User: The target is the ribosomal subunit interface protein from Borreliaceae.

Target sequence: MEPKIQTVNYSLNENEKNFILKKLEKFDTHIKKHIDNLKITIKKEHELFKLDAHIHFNWGKIIHIREDGKILLNLIDSAIARLYKTATKEKEKKNNK

Starting antibody Fv, numbered sequentially along each chain: VH: QVQLVQSGAEVKKPGASVKVSCKAFGYTFTTYYIHWVRQAPGQGLEWVGWIEPEDGDTRYAQKFQGRVTMTRDTSISTAYMELSRLRSDDTAVYYCARPGPSDGSVKGSWGQGTMVTVSS VL: DIQMTQSPSSVSASVGDRVTIACQASQYVDINLNWYQQRPGKAPQLLIYAASYLGSGVPSRFSGSGSGTDFTLTINSLQPEDFATYYCQQSDTPPLTFGGGTKLEIK

Here is the predicted structure of the unmutated complex.
């Protein structure tokens, strides 16, 4: 899946970009097939990074997460793990009656 | 460009069933859920349910459980909604709708609506 | 089920006016709130998604705000084509319930 990555007051290098892509590629196929769009926004404010991520599912629901941290790669790892956990929970919720 | 085209208006007697079709154009039919929404004359919008076209997975609003069946035929990119044991208060325009992309690159689409009239 | 309470049920306004429509969810829906415009005799059309994002081709005089349970649609500088009925809808949890609608009429 191809995320839309936006940055504010920061430019991702190729290593950081590939880290994001590699983490997202490991999402379960059944989750990925439901993703219409994924947007990630990374802002740098002083010494703090802020990450916002939005998934739009093909049934119409949107989930979002917000995290901050001082070390960008740690922030990315934590945020994407939480995004995946939330996405998994929402897929299970969608299927429950 | 995305388009949903619905079957024509229907007049039914109480106790009958109706099956409305919704044919999709301009996108890969199996990639988005199809929602069904109805609107009684002069009234607001009411969600009936959805179907996942790839798997045929469905979910219905509780008030329609046991009376509604949503199906699809992926070979002709068509979704169906069947409502049984019709009552006069089922008289409504029935819409199919597809969710739009989050970034606005492709509009969400609604069918033109199918009027179902239930009268004796 | 999540109940959506929309107010006012109708509003009369003039071209050029600013109109605000409120929508309240009975449970937390985060940003999963859509606004639709429906002109007489036509299917609804997406106006706002995710509480505040404009649908494709929607004029910038429309804006949405809110999160959680309280949401607002604002129309700045009303145009003749804006006289229609507006619905909010929560898209968080099935059934995906709608508000009762707000009919915007020309004064």
């Amino acid at each position: 899946m191809e995320p839309k990555i936006q940055t504010v007051n920061y430019s991702l290098n190729e290593n950081e970009k590939n880290f994001i892509l590699k983490k997202l590629e490991k999402f379960d196929t059944h989750i990925k097939k439901h993703i219409d769009n994924l947007k990630i926004t990374i802002k740098k404010e002083h010494e703090l990074f802020k990450l916002d991520a939005h998934i739009h599912f093909n049934w119409g629901k949107i989930i979002h997460i917000r995290e901050d941290g001082k070390i960008l790669l740690n922030l990315i790892d934590s945020a994407i793990a939480r995004l995946y956990k939330t996405a998994t929970k929402e897929k299970e919720k969608k299927n429950n009656k | 460009q995305v388009q949903l085209v619905q079957s024509g208006a229907e007049v039914k007697k109480p106790g009958a069933s109706v099956k409305v079709s919704c044919k999709a154009f301009g996108y890969t039919f199996t990639t988005y859920y199809i929602h069904w929404v109805r609107q009684a004359p002069g009234q607001g919008l009411e969600w009936v349910g959805w179907i996942e076209p790839e798997d045929g997975d469905t979910r219905y609003a509780q008030k329609f459980q046991g009376r509604v069946t949503m199906t699809r035929d992926t070979s002709i990119s068509t979704a169906y909604m069947e409502l049984s044991r019709l009552r006069s208060d089922d008289t409504a325009v029935y819409y199919c709708a597809r969710p739009g992309p989050s970034d606005g690159s492709v509009k969400g689409s609604w069918g033109q609506g199918t009027m179902v009239t239930v009268s004796s | 089920d999540i109940q959506m309470t929309q107010s006012p049920s109708s509003v009369s306004a003039s071209v050029g006016d600013r109109v605000t429509i409120a929508c309240q969810a009975s449970q937390y829906v985060d940003i999963n709130l859509n606004w639709y415009q429906q002109r007489p005799g036509k299917a609804p059309q997406l106006l706002i998604y995710a509480a505040s994002y404009l649908g494709s081709g929607v004029p910038s005089r429309f804006s949405g705000s809110g999160s959680g349970t309280d949401f607002t649609l604002t129309i700045n500088s009303l145009q003749p084509e804006d006289f229609a009925t507006y619905y909010c809808q929560q898209s968080d949890t099935p059934p995906l319930t709608f508000g009762g609608g707000t009919k915007l009429e020309i004064k």

Expert: Every structure and effect described here comes from a computed prediction of the interface, not from measurement.

User: What does VH Y32->S / VL I31->N / VL S91->Y do?

Expert: It is predicted to weaken binding, so the starting design remains the parent. VH Y32 hydrogen-bonds to target D36 and lies against D36 and N58, which serine hardly reaches. VL N31 loses the isoleucine's contact with target H64. New contacts, including VL Y91 against target K61, apparently fail to compensate.

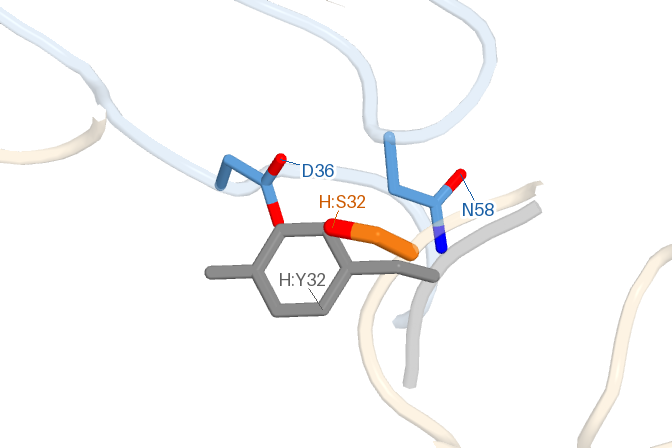
VH Y32->S beside target D36 and N58, with the old side chain gray, the new one orange and target residues blue. Dashes in these pictures mark polar contacts in a single prediction; a bond that most other predictions lack is treated as absent in the text.

User: What about VH E52->D / VH E54->D / VL N32->Q / VL S91->M?

Expert: This design outperforms the parent in silico and replaces it. VH D52 keeps the salt bridge to target K33, and VH D54 adds another. VL Q32 preserves a hydrogen bond to the target's I62 backbone, while VL M91 rests on target G60, which serine only grazed. Both charge pairing and fuller packing may contribute.

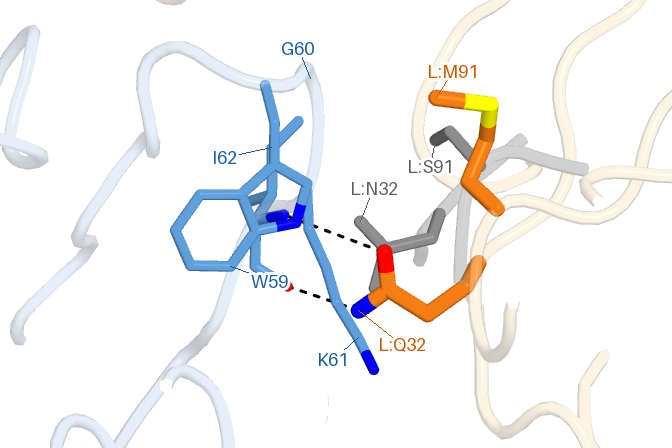
VL N32->Q / VL S91->M with target W59, G60, K61 and I62.

User: And VH Y32->F / VH D57->E / VL D92->E?

Expert: Predicted binding is essentially unchanged, and the parent stays. VH F32 keeps the ring packing but loses the hydrogen bond to target D36, suggesting the hydroxyl is dispensable. VL E92 still pairs with target K61 and K93, and VH D57 had little contact to lose.

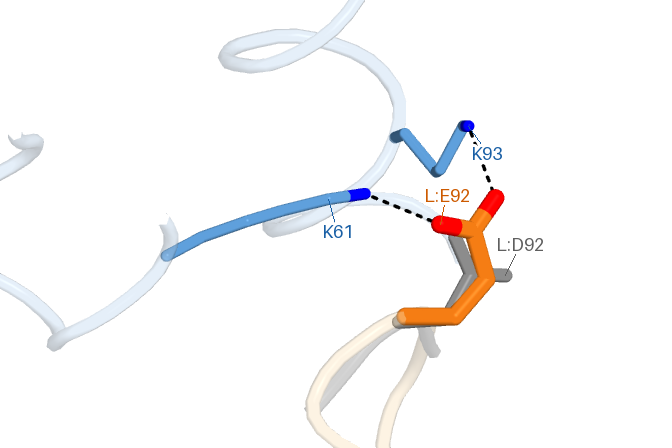
VL D92->E with target K61 and K93.

User: How does VH Y33->V / VH D54->Y / VL Y53->W / VL D92->E fare?

Expert: It underperforms badly in silico and is dropped. VH Y33 nestles against target H34, N58, W59 and K94. Valine keeps the backbone hydrogen bond to target N58 but reaches neither H34 nor K94. VH positions 52 and 54 also lose their salt bridges to target K33, with VH D52 turning to target K94. Either set of losses could matter.

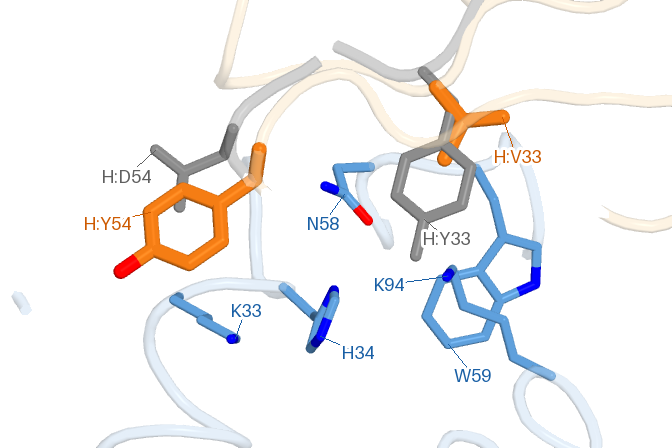
VH Y33->V / VH D54->Y with target K33, H34, N58, W59 and K94.

User: What happens with VH Y33->P / VH S102->T / VL M91->F?

Expert: These mutations are predicted to diminish binding sharply, so the parent stands. No reliable bound structure emerges. Proline lacks both the aromatic ring and the backbone NH of VH Y33, which could disrupt pairing with target N58, though the other mutations may share the blame.

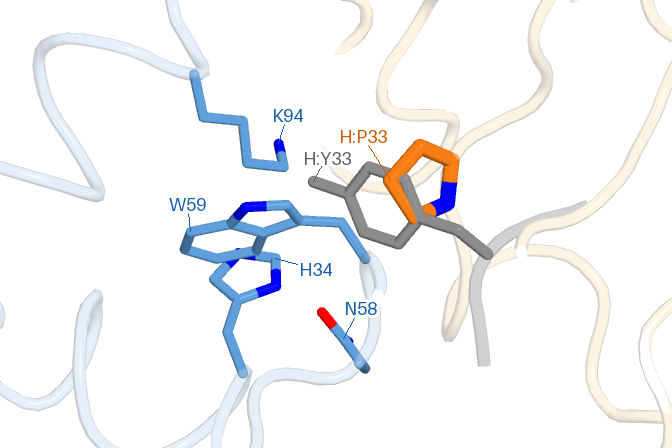
VH Y33->P with target H34, N58, W59 and K94.

User: And VH Y33->F / VL D92->T / VL P94->D?

Expert: The combination is predicted to weaken binding greatly and is discarded. VL T92 gives up salt bridges to target K61 and K93, and VH F33 loses only a hydrogen bond to target K94. VL D94 pairs with that lysine, but VH W50 comes off target W59 and VH D52 off target K33. The lost charge pairs and packing plausibly outweigh the gain.

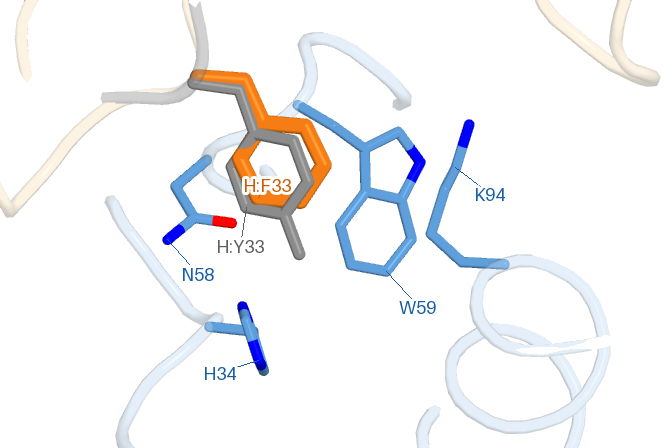
VH Y33->F with target H34, N58, W59 and K94.

User: What comes of VH P101->L / VH D103->K / VH V106->Q?

Expert: This CDR-H3 set is predicted to boost binding and is carried forward. VH L101 packs against target G60, whereas proline only brushed target D36. VH Q106 makes no consistent contact, and VH K103 sits near target K4, a normally unfavorable meeting of like charges. The leucine may help, but the contacts explain the gain only partly.

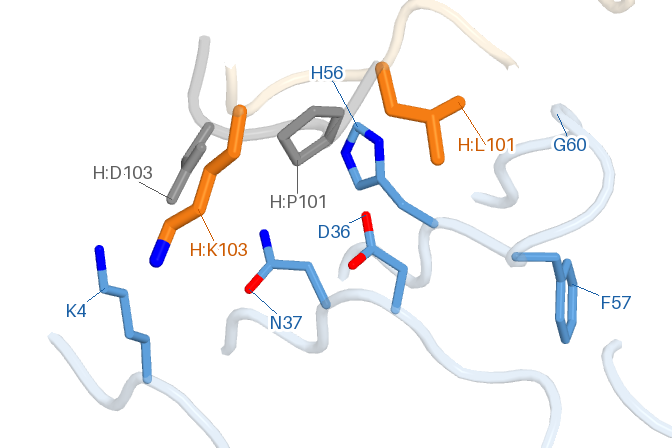
VH P101->L / VH D103->K with target K4, D36, N37, H56 and G60.

User: How about VH W50->V / VH S102->H / VL Y53->F?

Expert: In silico it underperforms by a wide margin, leaving the parent in place. Its binding geometry is uncertain. In the parent, VH W50 covers target W59 and K94, VH S102 touches target H56, and VL Y53 hydrogen-bonds to target H54 and H64. Shrinking the tryptophan may leave a gap, and histidine may crowd the serine's site.

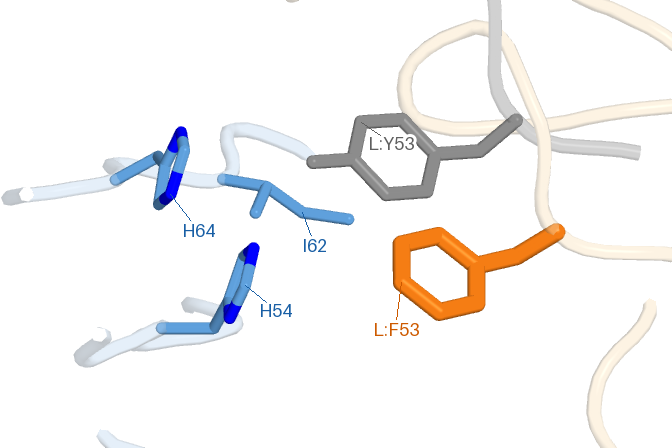
VL Y53->F with target H54, I62 and H64.

User: What does VH D52->L / VH D54->E / VH P99->G do?

Expert: It is predicted to diminish binding and is not kept. VH E54 still pairs with target K33, but VH L52 cannot. VH G99 loses the proline's snug fit against target W59 and G60. New hydrogen bonds to target H34 and N58 seem insufficient to offset these losses.

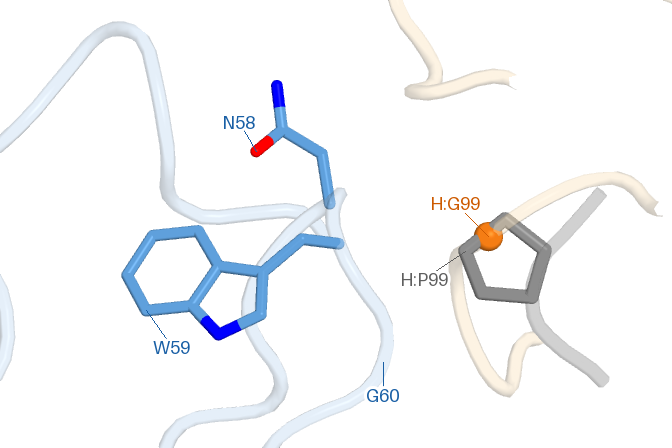
VH P99->G with target N58, W59 and G60.

User: And VH T31->I / VH Y32->H / VL D92->R?

Expert: This design severely underperforms in silico and is set aside. Without a dependable model of the complex, the cause is tentative. VL D92 pairs with target K61 and K93, so arginine there could turn attraction into repulsion. The VH mutations may also disturb contacts with target D36 and N58.

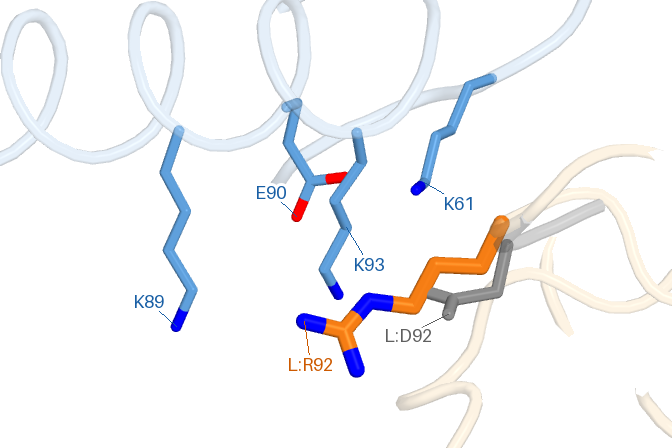
VL D92->R laid onto the parent's pose, with target K61, K89, E90 and K93.

User: What about VH Y33->L / VH D54->G / VH R59->Y / VL Y49->P?

Expert: Together they are predicted to weaken binding drastically, and none is retained. The antibody cannot be placed with confidence. Each mutation replaces a contacting side chain: the VH Y33 ring, the VH D54 charge at target K33, VH R59 at the target's K94 and N96 backbone, and framework VL Y49 against target H56 and I62. Their effects cannot be separated.

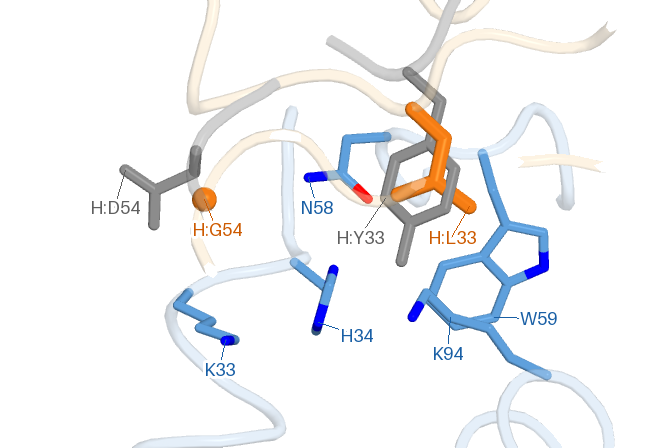
VH Y33->L / VH D54->G with target K33, H34, N58, W59 and K94.

User: How does VH W50->Y / VH L101->I / VL Q32->Y / VL P94->W compare?

Expert: It roughly matches the parent in silico, so the parent stays. VH Y50 loses the packing on target W59 and K94, but VL W94 takes it up, suggesting one tryptophan can stand in for another. VH I101 leaves target G60, and VL Y32 trades the hydrogen bond to target I62 for packing on I63. New VH contacts with target K97 may help balance the losses.

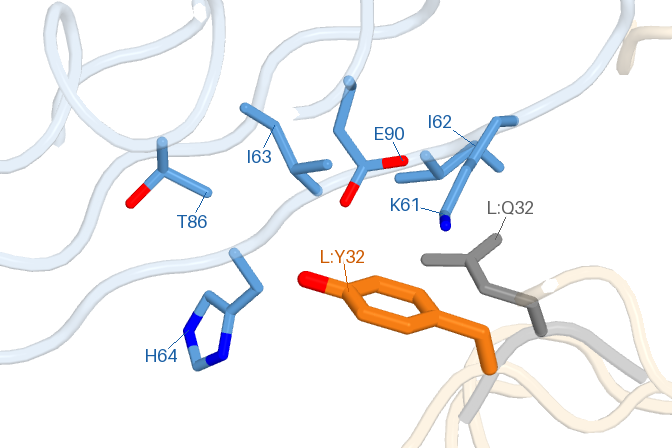
VL Q32->Y with target K61, I62, I63 and H64.

User: And VH Y33->F / VL Q32->N / VL Y53->F?

Expert: Predicted binding holds about level, and the parent is unchanged. VH F33 retains all the ring packing, and VL N32 still bonds to the target's I62 backbone. The two tyrosines' hydrogen bonds to target K94, H54 and H64 disappear. This suggests that the ring at VH 33 matters more than its hydroxyl, and that the earlier VH F33 design suffered mainly from its accompanying mutations.

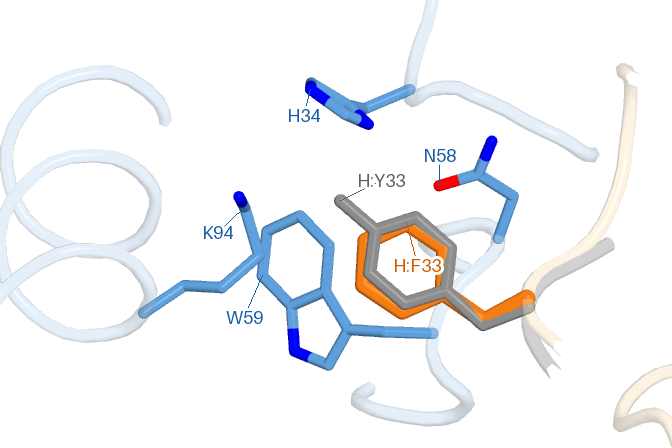
VH Y33->F beside target H34, N58, W59 and K94.

User: What happens with VH K103->Q / VL A50->V / VL P94->D?

Expert: The design underperforms in silico and is dropped. VH Q103 removes the like-charge encounter with target K4, and VL V50 keeps contact with target I62. VL D94 again pairs with target K94, but VH Y33 loses that lysine and VH W50 loses target W59. Both designs carrying VL D94 lose this tryptophan packing, so the aspartate may unsettle its neighbors.

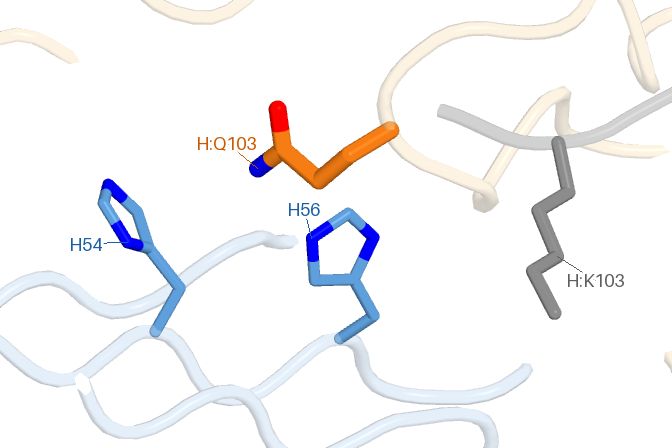
VH K103->Q with target H54 and H56, the parent laid onto the new pose.

User: How about VH T31->S / VH G108->V?

Expert: The pair is predicted to strengthen binding, giving a new parent. VH S31 keeps the backbone hydrogen bond to target N58, and VH 108 has no stable target contact before or after. Elsewhere, VH L101 gains packing on target N37 and H56, and VH Q106 hydrogen-bonds to target H56. The benefit may be indirect, through a shift in CDR-H3.

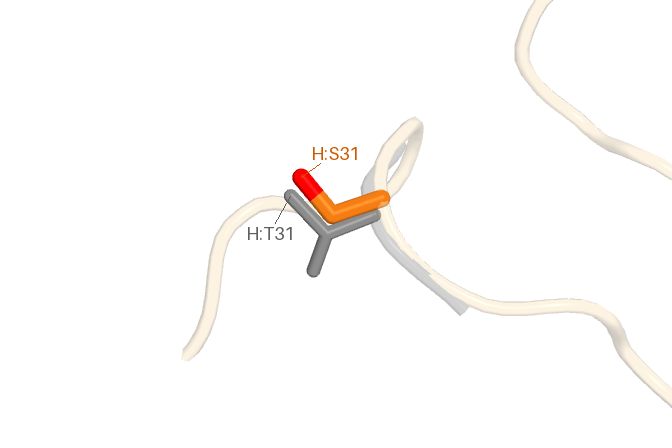
VH T31->S, with no target residue near enough to be drawn.

User: What does VH Y32->N / VH Y33->L / VH W50->Y / VL T93->E do?

Expert: It is predicted to diminish binding steeply and is rejected. There is no trustworthy complex to inspect. VL T93 had little contact, but the three VH aromatics lay against target H34, D36, N58, W59 and K94, so changing them together probably removes too much packing.

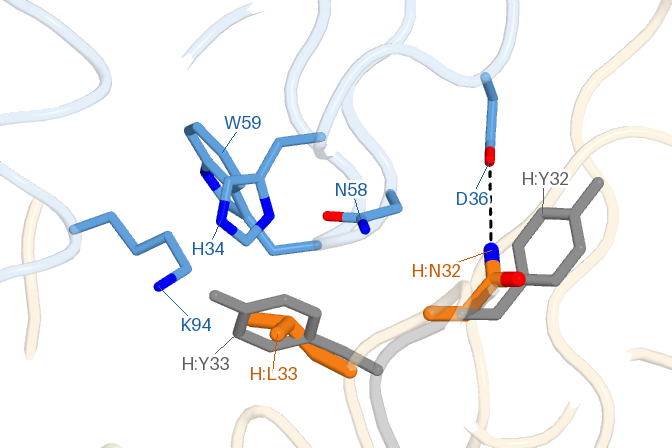
VH Y33->L / VH Y32->N with target H34, D36, N58, W59 and K94.

User: Which design is best overall?

Expert: The current parent, which far outperforms the start in silico and has a confidently modelled interface. It carries VH T31->S / E52->D / E54->D / P101->L / D103->K / V106->Q / G108->V and VL N32->Q / S91->M.

Its sequence: VH: QVQLVQSGAEVKKPGASVKVSCKAFGYTFTSYYIHWVRQAPGQGLEWVGWIDPDDGDTRYAQKFQGRVTMTRDTSISTAYMELSRLRSDDTAVYYCARPGLSKGSQKVSWGQGTMVTVSS VL: DIQMTQSPSSVSASVGDRVTIACQASQYVDIQLNWYQQRPGKAPQLLIYAASYLGSGVPSRFSGSGSGTDFTLTINSLQPEDFATYYCQQMDTPPLTFGGGTKLEIK

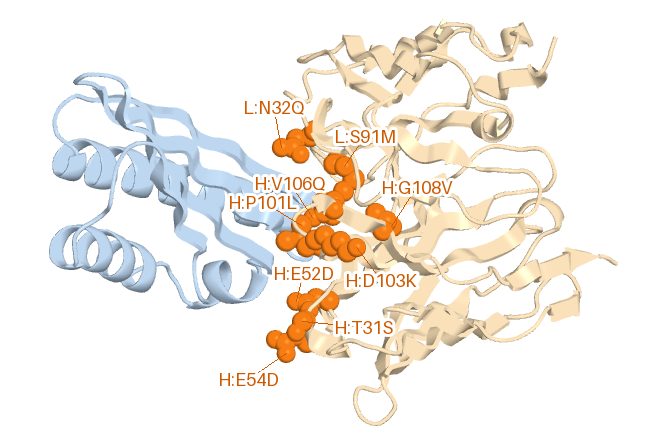
The final complex, with the target pale blue, the binder pale orange and side chains that differ from the start as orange spheres.

User: What does this target want from a binder?

Expert: The predictions favor aromatic packing flanked by acids that meet the target's lysines, although every design changes several residues, so individual roles are inferred. VH 33 suits tyrosine or phenylalanine against target H34, N58, W59 and K94. Target W59 also favors a large ring, from VH W50 or possibly VL W94, with VH P99 alongside. An aromatic at VH 32 covers target D36.

Aspartates at VH 52, 54 and 55 meet target K33, and either acid at VL 92 meets target K61 and K93. The favored design also places VL M91 on target G60, and VH L101 and Q106 beside target H56.

The predictions argue against non-aromatic residues at VH 33, small side chains at VH 32, 50 or 99, a neutral or positive residue at VL 92, and aspartate at VL 94, where a new salt bridge comes with lost packing.